# A nanobody on the helical face of a sigma-70 region 4 protein

The surface covered by this nanobody was formed mainly by two helical stretches, with aromatic side chains set among charged and polar ones. It belonged to an RNA polymerase sigma-70 region 4 domain-containing protein from Solibaculum mannosilyticum. All structures and binding effects described here came from calculation rather than experiment.

Target sequence: MTAKEYLSRYLVAKREIDILLDQRQQLWEMMTKVTPTLQADRVQGGKPGKTEEIRAMYSDLENEIFERYKKMADLMLEVKHAIYGVQNDAQRRVLEYRYINGMTFEKIAVKTDYSWRQVCRIHGKALQKIKMS

Starting nanobody: QVQLVETGGGLVQAGGSLRLSCAASGNIFIEYSMGWFRQAPGKQRELVAAIMMMGLPQYADSVKGRFTISRDNTKGSVYLQMNSLKPEDTAVYYCAARPIGSPFGDYDYWGRGTQVTVSS

Predicted starting complex, target first:
């Protein structure tokens, strides 16, 4: 695993959770917009109705998001710990902007008042300092 | 086992703001989805906003962009910042708690409510 791959694990996990959050929002809208003044669940023919099936899907998705969110929080701490082991202030700051805040190199350049070329150079040197555990 | 106490309601002019607070006791706070409901006279109680963890909110369409739900797990508190208030927002507002992963709509704990009145 490269240092870049190691440091990317937090934002990759965050992106995957964003997909699940979109699905949760869709199920939320299905449960709340069909009958905004009536929330009763109905069972049809001894089998779960469509409303109850959607509620079960929502509950299952909540559990998956909850577990993935906890793992993403652990990854954030791991990635921050690795970044904070980098002694050089500029290198550490560029890594934090890139791998925690998710900034593009152009935005990092504006934020730090470095040239784009300098950001890329600092980033490359910073990756060489990463100790993966 | 969980007790919920709402504060911050009152009378406000249309276009104004209020901030509701809900203090939760009994401290399984992180494992609950917290919600704000409201009930206007003669209407059914409706879910206004819910929040899972510290950053996963959901809103009713009628309040999107105007209301913000947040939580402080250290204090065991949930907040509802209500901006650009309309007379239609007049209701009793309730804080409620549902275990994450339990059936949607099955709230275990409810506060007593706080009145919000928006005058035109």
């Amino acid at each position: 695993m490269t240092a870049k791959e190691y440091l990317s694990r937090y934002l990759v996990a965050k992106r995957e959770i964003d997909i699940l959050l979109d699905q949760r929002q869709q199920l939320w809208e299905m449960m709340t917009k069909v009958t905004p003044t009536l929330q009763a669940d109905r069972v049809q023919g001894g089998k779960p109705g469509k409303t109850e099936e959607i509620r079960a899907m929502y509950s299952d998705l909540e559990n998956e998001i909850f577990e993935r969110y906890k793992k993403m929080a652990d990854l954030m701490l791991e990635v921050k710990h690795a970044i904070y082991g980098v002694q050089n202030d500029a290198q550490r700051r560029v890594l934090e902007y890139r791998y925690i805040n998710g900034m593009t190199f152009e935005k990092i350049a504006v934020k730090t008042d470095y040239s784009w070329r300098q950001v890329c150079r600092i980033h490359g040197k910073a990756l060489q300092k990463i100790k993966m555990s | 086992q969980v007790q919920l106490v709402e504060t911050g309601g009152g009378l406000v002019q249309a276009g104004g703001s209020l901030r509701l607070s809900c203090a939760a006791s009994g401290n399984i706070f992180i494992e609950y989805s917290m919600g704000w409901f409201r009930q206007a006279p003669g209407k059914q109680r409706e879910l206004v906003a819910a929040i899972m963890m510290m950053g996963l909110p959901q809103y009713a369409d009628s309040v999107k962009g105007r209301f913000t739900i947040s939580r402080d797990n250290t204090k065991g508190s949930v907040y509802l910042q209500m901006n650009s208030l309309k007379p239609e927002d007049t209701a009793v507002y309730y804080c409620a708690a549902r275990p994450i992963g339990s059936p949607f709509g099955d709230y275990d704990y409810w506060g007593r409510g706080t009145q919000v009145t928006v005058s035109s």

Numbering ran sequentially along each chain, without an antibody scheme. The binder's second recognition loop, CDR2, reached from target Arg24 and Trp28 across to Phe66 and Tyr69. Its third, CDR3, met target Glu62 and laid a phenylalanine against Trp28 and Tyr58. Every substitution was made in the working design, the best nanobody up to that point.

## 1. Positions 52 and 58

With proline in place of Met52 and glutamate in place of Gln58, predicted affinity fell. The methionine had rested on target Glu62, Ile65 and Phe66, and the glutamine had hydrogen-bonded to target Tyr58. The variant could not be placed reliably, leaving its new contacts unknown.

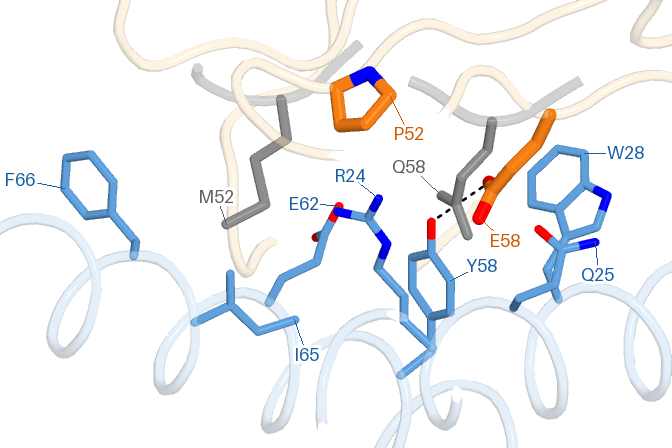
Pro52 and Glu58 near target Arg24, Tyr58 and Phe66, with old side chains gray, new ones orange and target residues blue. The close-ups each come from a single predicted structure, whose polar contacts are dashed; some don't hold up in repeat predictions, and the text doesn't count them.

## 2. Positions 58 and 98

Glutamate in place of Gln58, with glutamine in place of Arg98, was strongly disfavored by the calculation. No dependable binding geometry emerged, but neutral glutamine could not have reproduced the arginine's salt bridge to target Glu62.

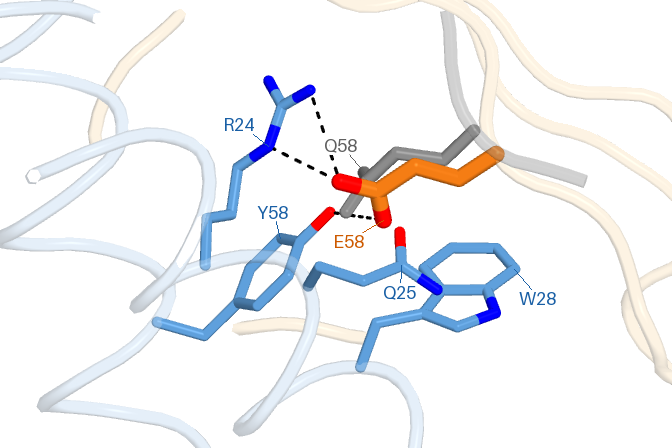
Glutamate in place of Gln58, beside target Arg24, Trp28 and Tyr58.

## 3. Positions 101 and 103

A variant with histidine in place of Gly101 and serine in place of Pro103 scored far below the working design. The glycine backbone had hydrogen-bonded to target Glu62, whereas the proline only grazed target Ser59. Adding a side chain may have disturbed that close approach, though the resulting complex was uncertain.

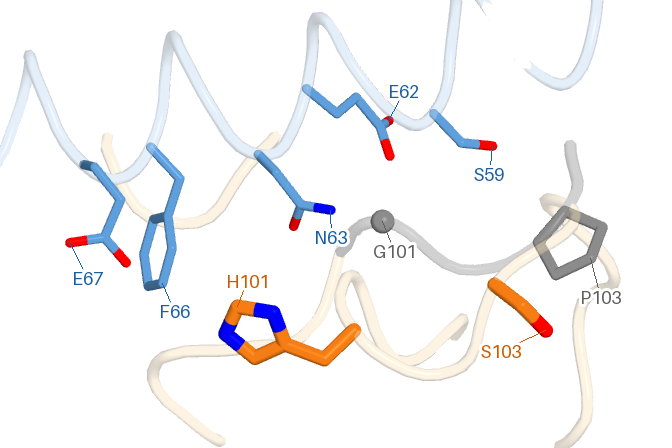
His101 and Ser103 laid onto the earlier pose, near target Ser59 and Glu62.

## 4. Positions 56 and 101

Isoleucine in place of both Leu56 and Gly101 made the modelled interaction much weaker. Both original residues had made backbone hydrogen bonds, to target Arg24 and Glu62 respectively. Branching next to the backbone may have strained the loops, but no trustworthy structure was available to confirm it.

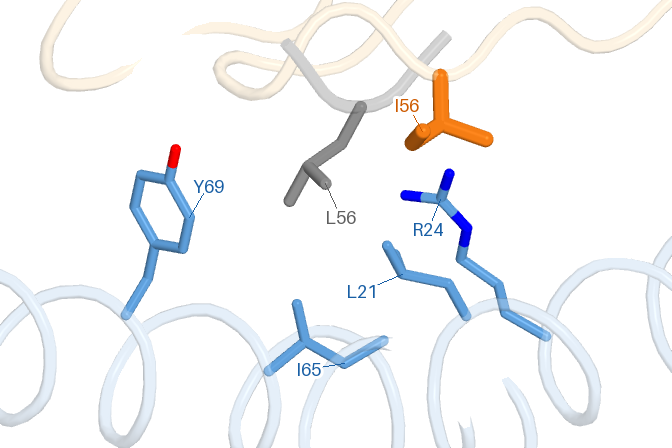
Isoleucine in place of Leu56, beside target Leu21, Arg24 and Tyr69.

## 5. Positions 52 and 98

Arginine in place of Met52 and lysine in place of Arg98 were together predicted to be highly deleterious. The binder's placement was unresolved. Lysine conserved its charge, so the likelier cause was the new charge where methionine had covered target Ile65 and Phe66.

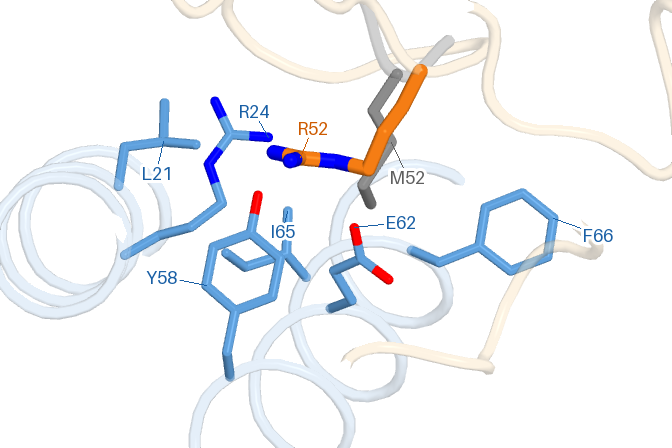
Arg52 laid onto the earlier pose, among target Arg24, Ile65 and Phe66.

## 6. Positions 57 and 100

Predicted affinity fell steeply with glutamate in place of Pro57 and serine in place of Ile100. The proline had merely brushed target Arg24, while the isoleucine lay against target Glu62 and Phe66. Small, polar serine plausibly gave up that packing, although the new geometry was unreliable.

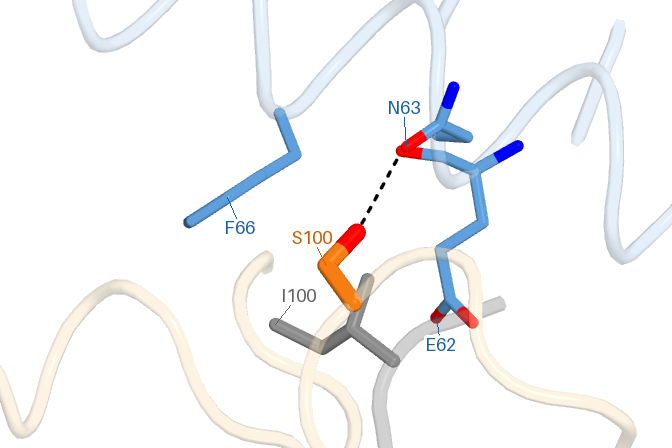
Serine in place of Ile100, near target Glu62 and Phe66.

## 7. Positions 55, 98 and 100

With serine in place of Gly55, lysine in place of Arg98 and valine in place of Ile100, predicted affinity rose. Ser55 added a hydrogen bond to target Tyr69, while lysine kept the salt bridge and valine the packing. Binder Glu31 also reached target Phe66, and binder Gln58 hydrogen-bonded to target Arg24. No substitution could be credited alone, and all three entered the working design.

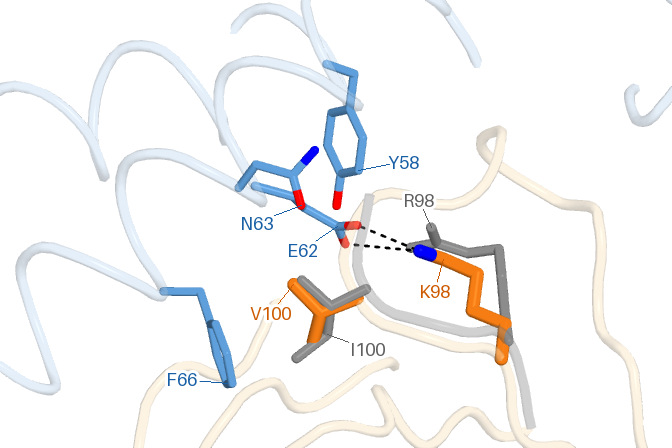
The new Lys98 and Val100 beside target Glu62 and Phe66.

## 8. Positions 33 and 53

Isoleucine in place of Ser33 and tryptophan in place of Met53 were favored by the calculation. Isoleucine turned a marginal contact with target Glu62 into packing. Tryptophan kept target Phe66 and Tyr69 covered and extended to Lys70. The pair probably buried more surface, and both were carried forward.

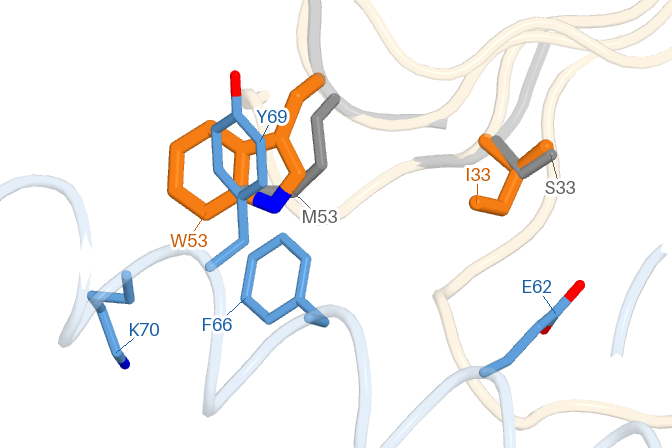
The new Ile33 and Trp53 with target Glu62, Phe66, Tyr69 and Lys70.

## 9. Positions 59 and 104

The modelled interaction got weaker with phenylalanine in place of Tyr59 and tyrosine in place of Phe104. Residue 59 lost a faint contact with target Gln25, and ring 104 exchanged target Thr32 for Arg55 while keeping its other neighbors. These small shifts did not clearly explain the result.

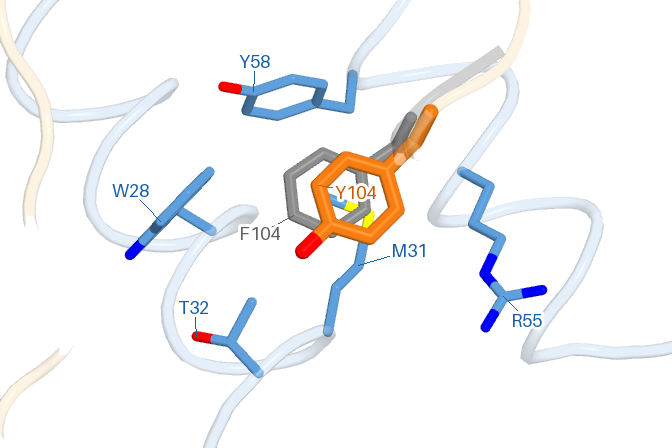
Tyrosine in place of Phe104, among target Trp28, Met31, Arg55 and Tyr58.

## 10. Positions 53 and 58

Phenylalanine in place of both Trp53 and Gln58 scored below the working design. The smaller ring at 53 retained its partners. At 58, packing persisted but hydrogen bonds to target Arg24 and Tyr58 vanished, suggesting that nonpolar contact could not replace the amide.

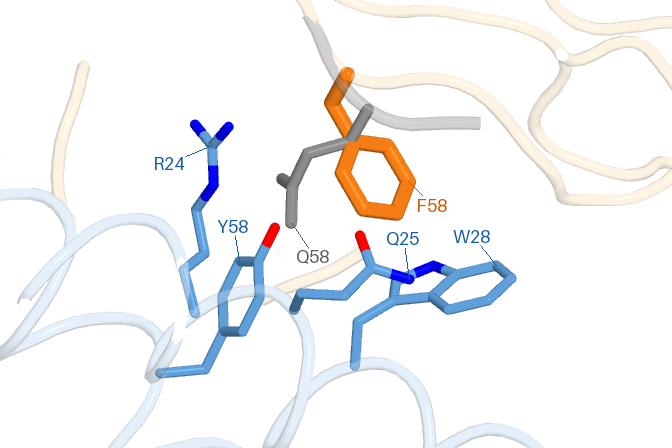
Phenylalanine in place of Gln58, beside target Arg24, Trp28 and Tyr58.

## 11. Positions 50 and 56

Valine in place of Ala50, with serine in place of Leu56, was predicted to be beneficial. Valine offered target Trp28 a larger nonpolar group. Serine gave up packing on target Leu21 and Tyr69 but made a backbone hydrogen bond to Arg24. Binder Ser55 switched its hydrogen bond to that arginine and joined binder Met54 against target Tyr69, perhaps compensating for the leucine. Both substitutions were kept.

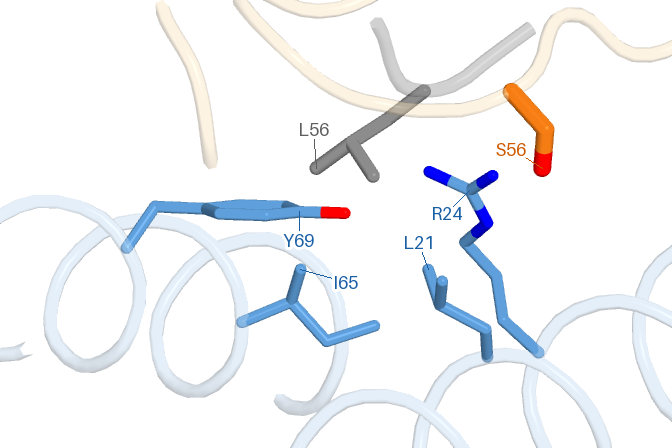
Serine in place of Leu56, near target Leu21, Arg24 and Tyr69.

## 12. Positions 30, 55 and 58

Tryptophan in place of Ile30, isoleucine in place of Ser55 and glutamate in place of Gln58 sharply lowered predicted affinity. Residue 30 stayed on target Phe66, but residue 55 lost its hydrogen bond. Glutamate traded hydrogen bonds with target Arg24, Gln25 and Tyr58 for a salt bridge to Arg24, which apparently could not offset the combined losses.

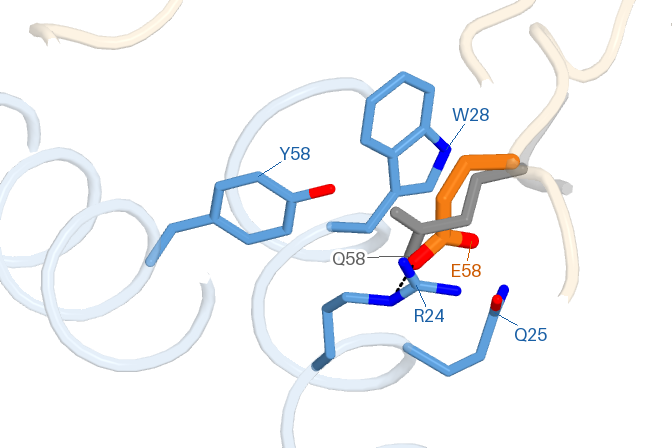
Glutamate in place of Gln58, with target Arg24, Gln25 and Tyr58.

## 13. Positions 56 and 103

Proline in place of Ser56 and threonine in place of Pro103 strengthened the modelled interaction. Pro56 kept the backbone bond to target Arg24, restored packing on target Leu21 and may have stiffened the loop. Thr103 remained peripheral. Both joined the working design.

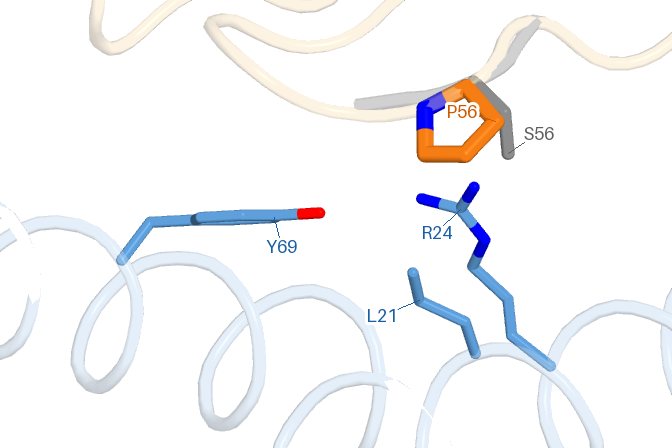
Proline in place of Ser56, beside target Leu21 and Arg24.

## 14. Positions 101 and 104

Asparagine in place of Gly101 and isoleucine in place of Phe104 were predicted to be deleterious together. The backbone bond to target Glu62 disappeared, as did the ring's packing on target Trp28, Met31, Arg55 and Tyr58. Both replacements hardly reached the target, and either loss could have been responsible.

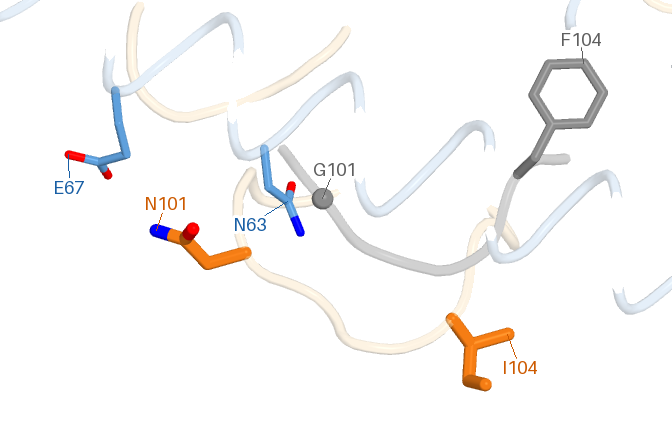
The Asn101 and Ile104 substitutions with target Asn63 and Glu67, the old binder laid onto the new pose.

## 15. Positions 50 and 53

Predicted affinity fell with isoleucine in place of Val50 and asparagine in place of Trp53. Ile50 still met target Trp28, but asparagine made no lasting contact. Losing the indole's cover of target Phe66, Tyr69 and Lys70 seemed the likelier cost.

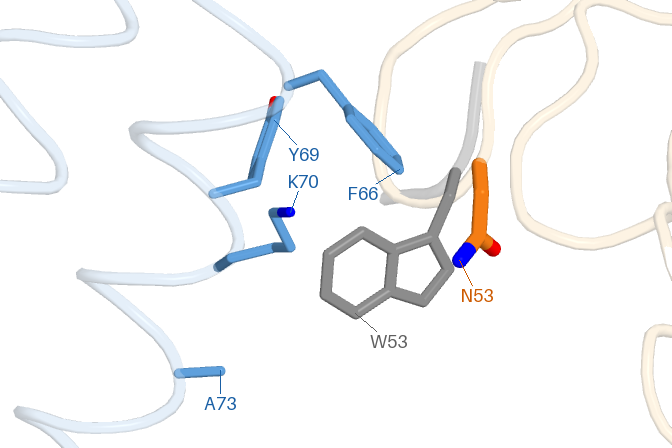
Asparagine in place of Trp53, with target Phe66, Tyr69 and Lys70.

## 16. Positions 59 and 101

Isoleucine in place of Tyr59, with arginine in place of Gly101, scored far below the working design. Residue 59 kept its backbone hydrogen bond to target Trp28. Arginine gained a salt bridge to target Glu67 but lost the Glu62 bond and approached the like-charged Lys70. Binder Glu31, Met52 and Val100 also lost contacts, suggesting wider disruption.

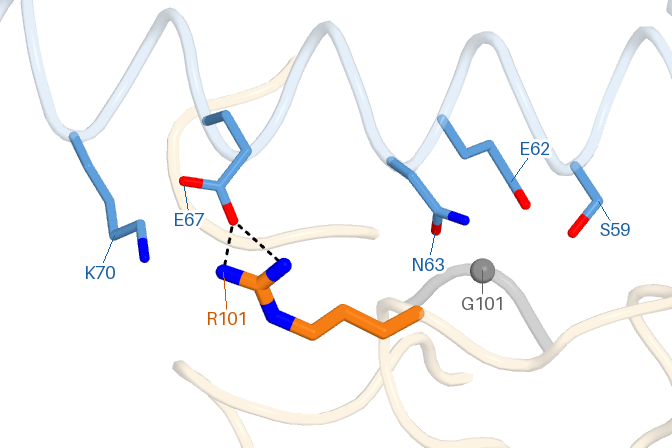
Arginine in place of Gly101, near target Glu62, Glu67 and Lys70.

## 17. Positions 33 and 52

The modelled interaction became far weaker with serine in place of Ile33 and arginine in place of Met52. Serine lost contact with target Glu62. Arginine left target Ile65 and Phe66 to hydrogen-bond with Gln25 and Tyr58, close to the positive Arg24. The binder shifted, perhaps because the methionine's site could not accommodate a charge.

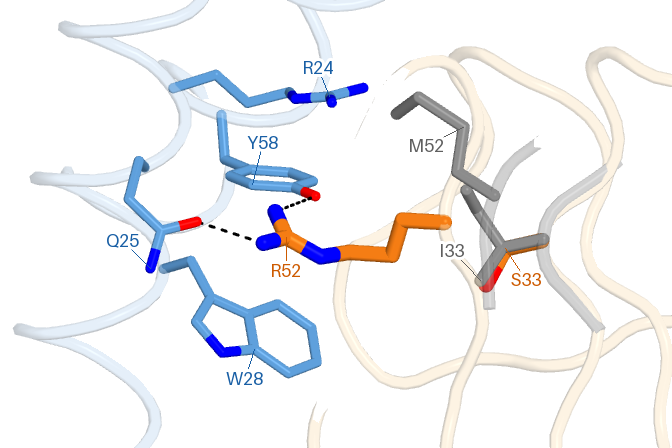
The Ser33 and Arg52 substitutions with target Arg24, Gln25 and Tyr58, the old binder laid onto the new pose.

## 18. Positions 33, 59 and 103

Phenylalanine in place of Ile33, tryptophan in place of Tyr59 and lysine in place of Thr103 were heavily disfavored by the calculation. Each kept its partner, and some contacts appeared elsewhere, but binder Met52 and Val100 left target Glu62 and binder Glu31 left target Phe66. The added bulk may have wedged this region apart.

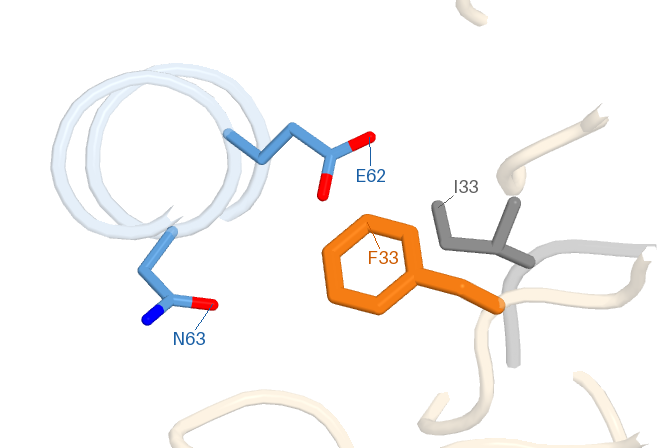
Phenylalanine in place of Ile33, beside target Glu62 and Asn63.

## What the predictions favored

The best design was variant 13, which also carried substitutions from variants 7, 8 and 11. It scored far above the start, with a confidently modelled interface.

Final nanobody: QVQLVETGGGLVQAGGSLRLSCAASGNIFIEYIMGWFRQAPGKQRELVAVIMWMSPPQYADSVKGRFTISRDNTKGSVYLQMNSLKPEDTAVYYCAAKPVGSTFGDYDYWGRGTQVTVSS

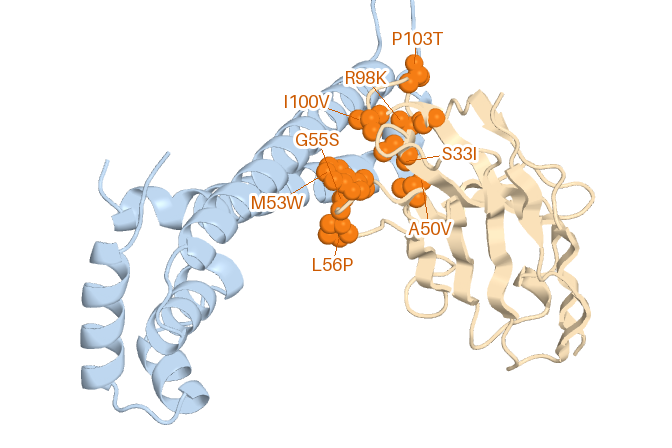
The final complex, with the target pale blue, the binder pale orange and side chains changed from the start as orange spheres.

The predictions favored nonpolar cover for two aromatic patches. Binder Met52, a large ring at 53 and a branched aliphatic residue at 100 covered the area around target Phe66, while binder Leu47, Val50 and Phe104 gathered around target Trp28. Target Glu62 was best served by a positive charge at binder position 98, isoleucine at 33 and glycine at 101. Around target Arg24, the preferred binder residues were Ser55, Pro56 and Gln58, whose amide could both donate and accept hydrogen bonds.

The calculations argued against side chains at 101, arginine or proline at 52, glutamate or phenylalanine at 58, small polar residues at 53 or 100, and replacement of Phe104. New salt bridges did not rescue variants that lost established hydrogen bonds. Because substitutions always came in groups, each positional preference remained an inference.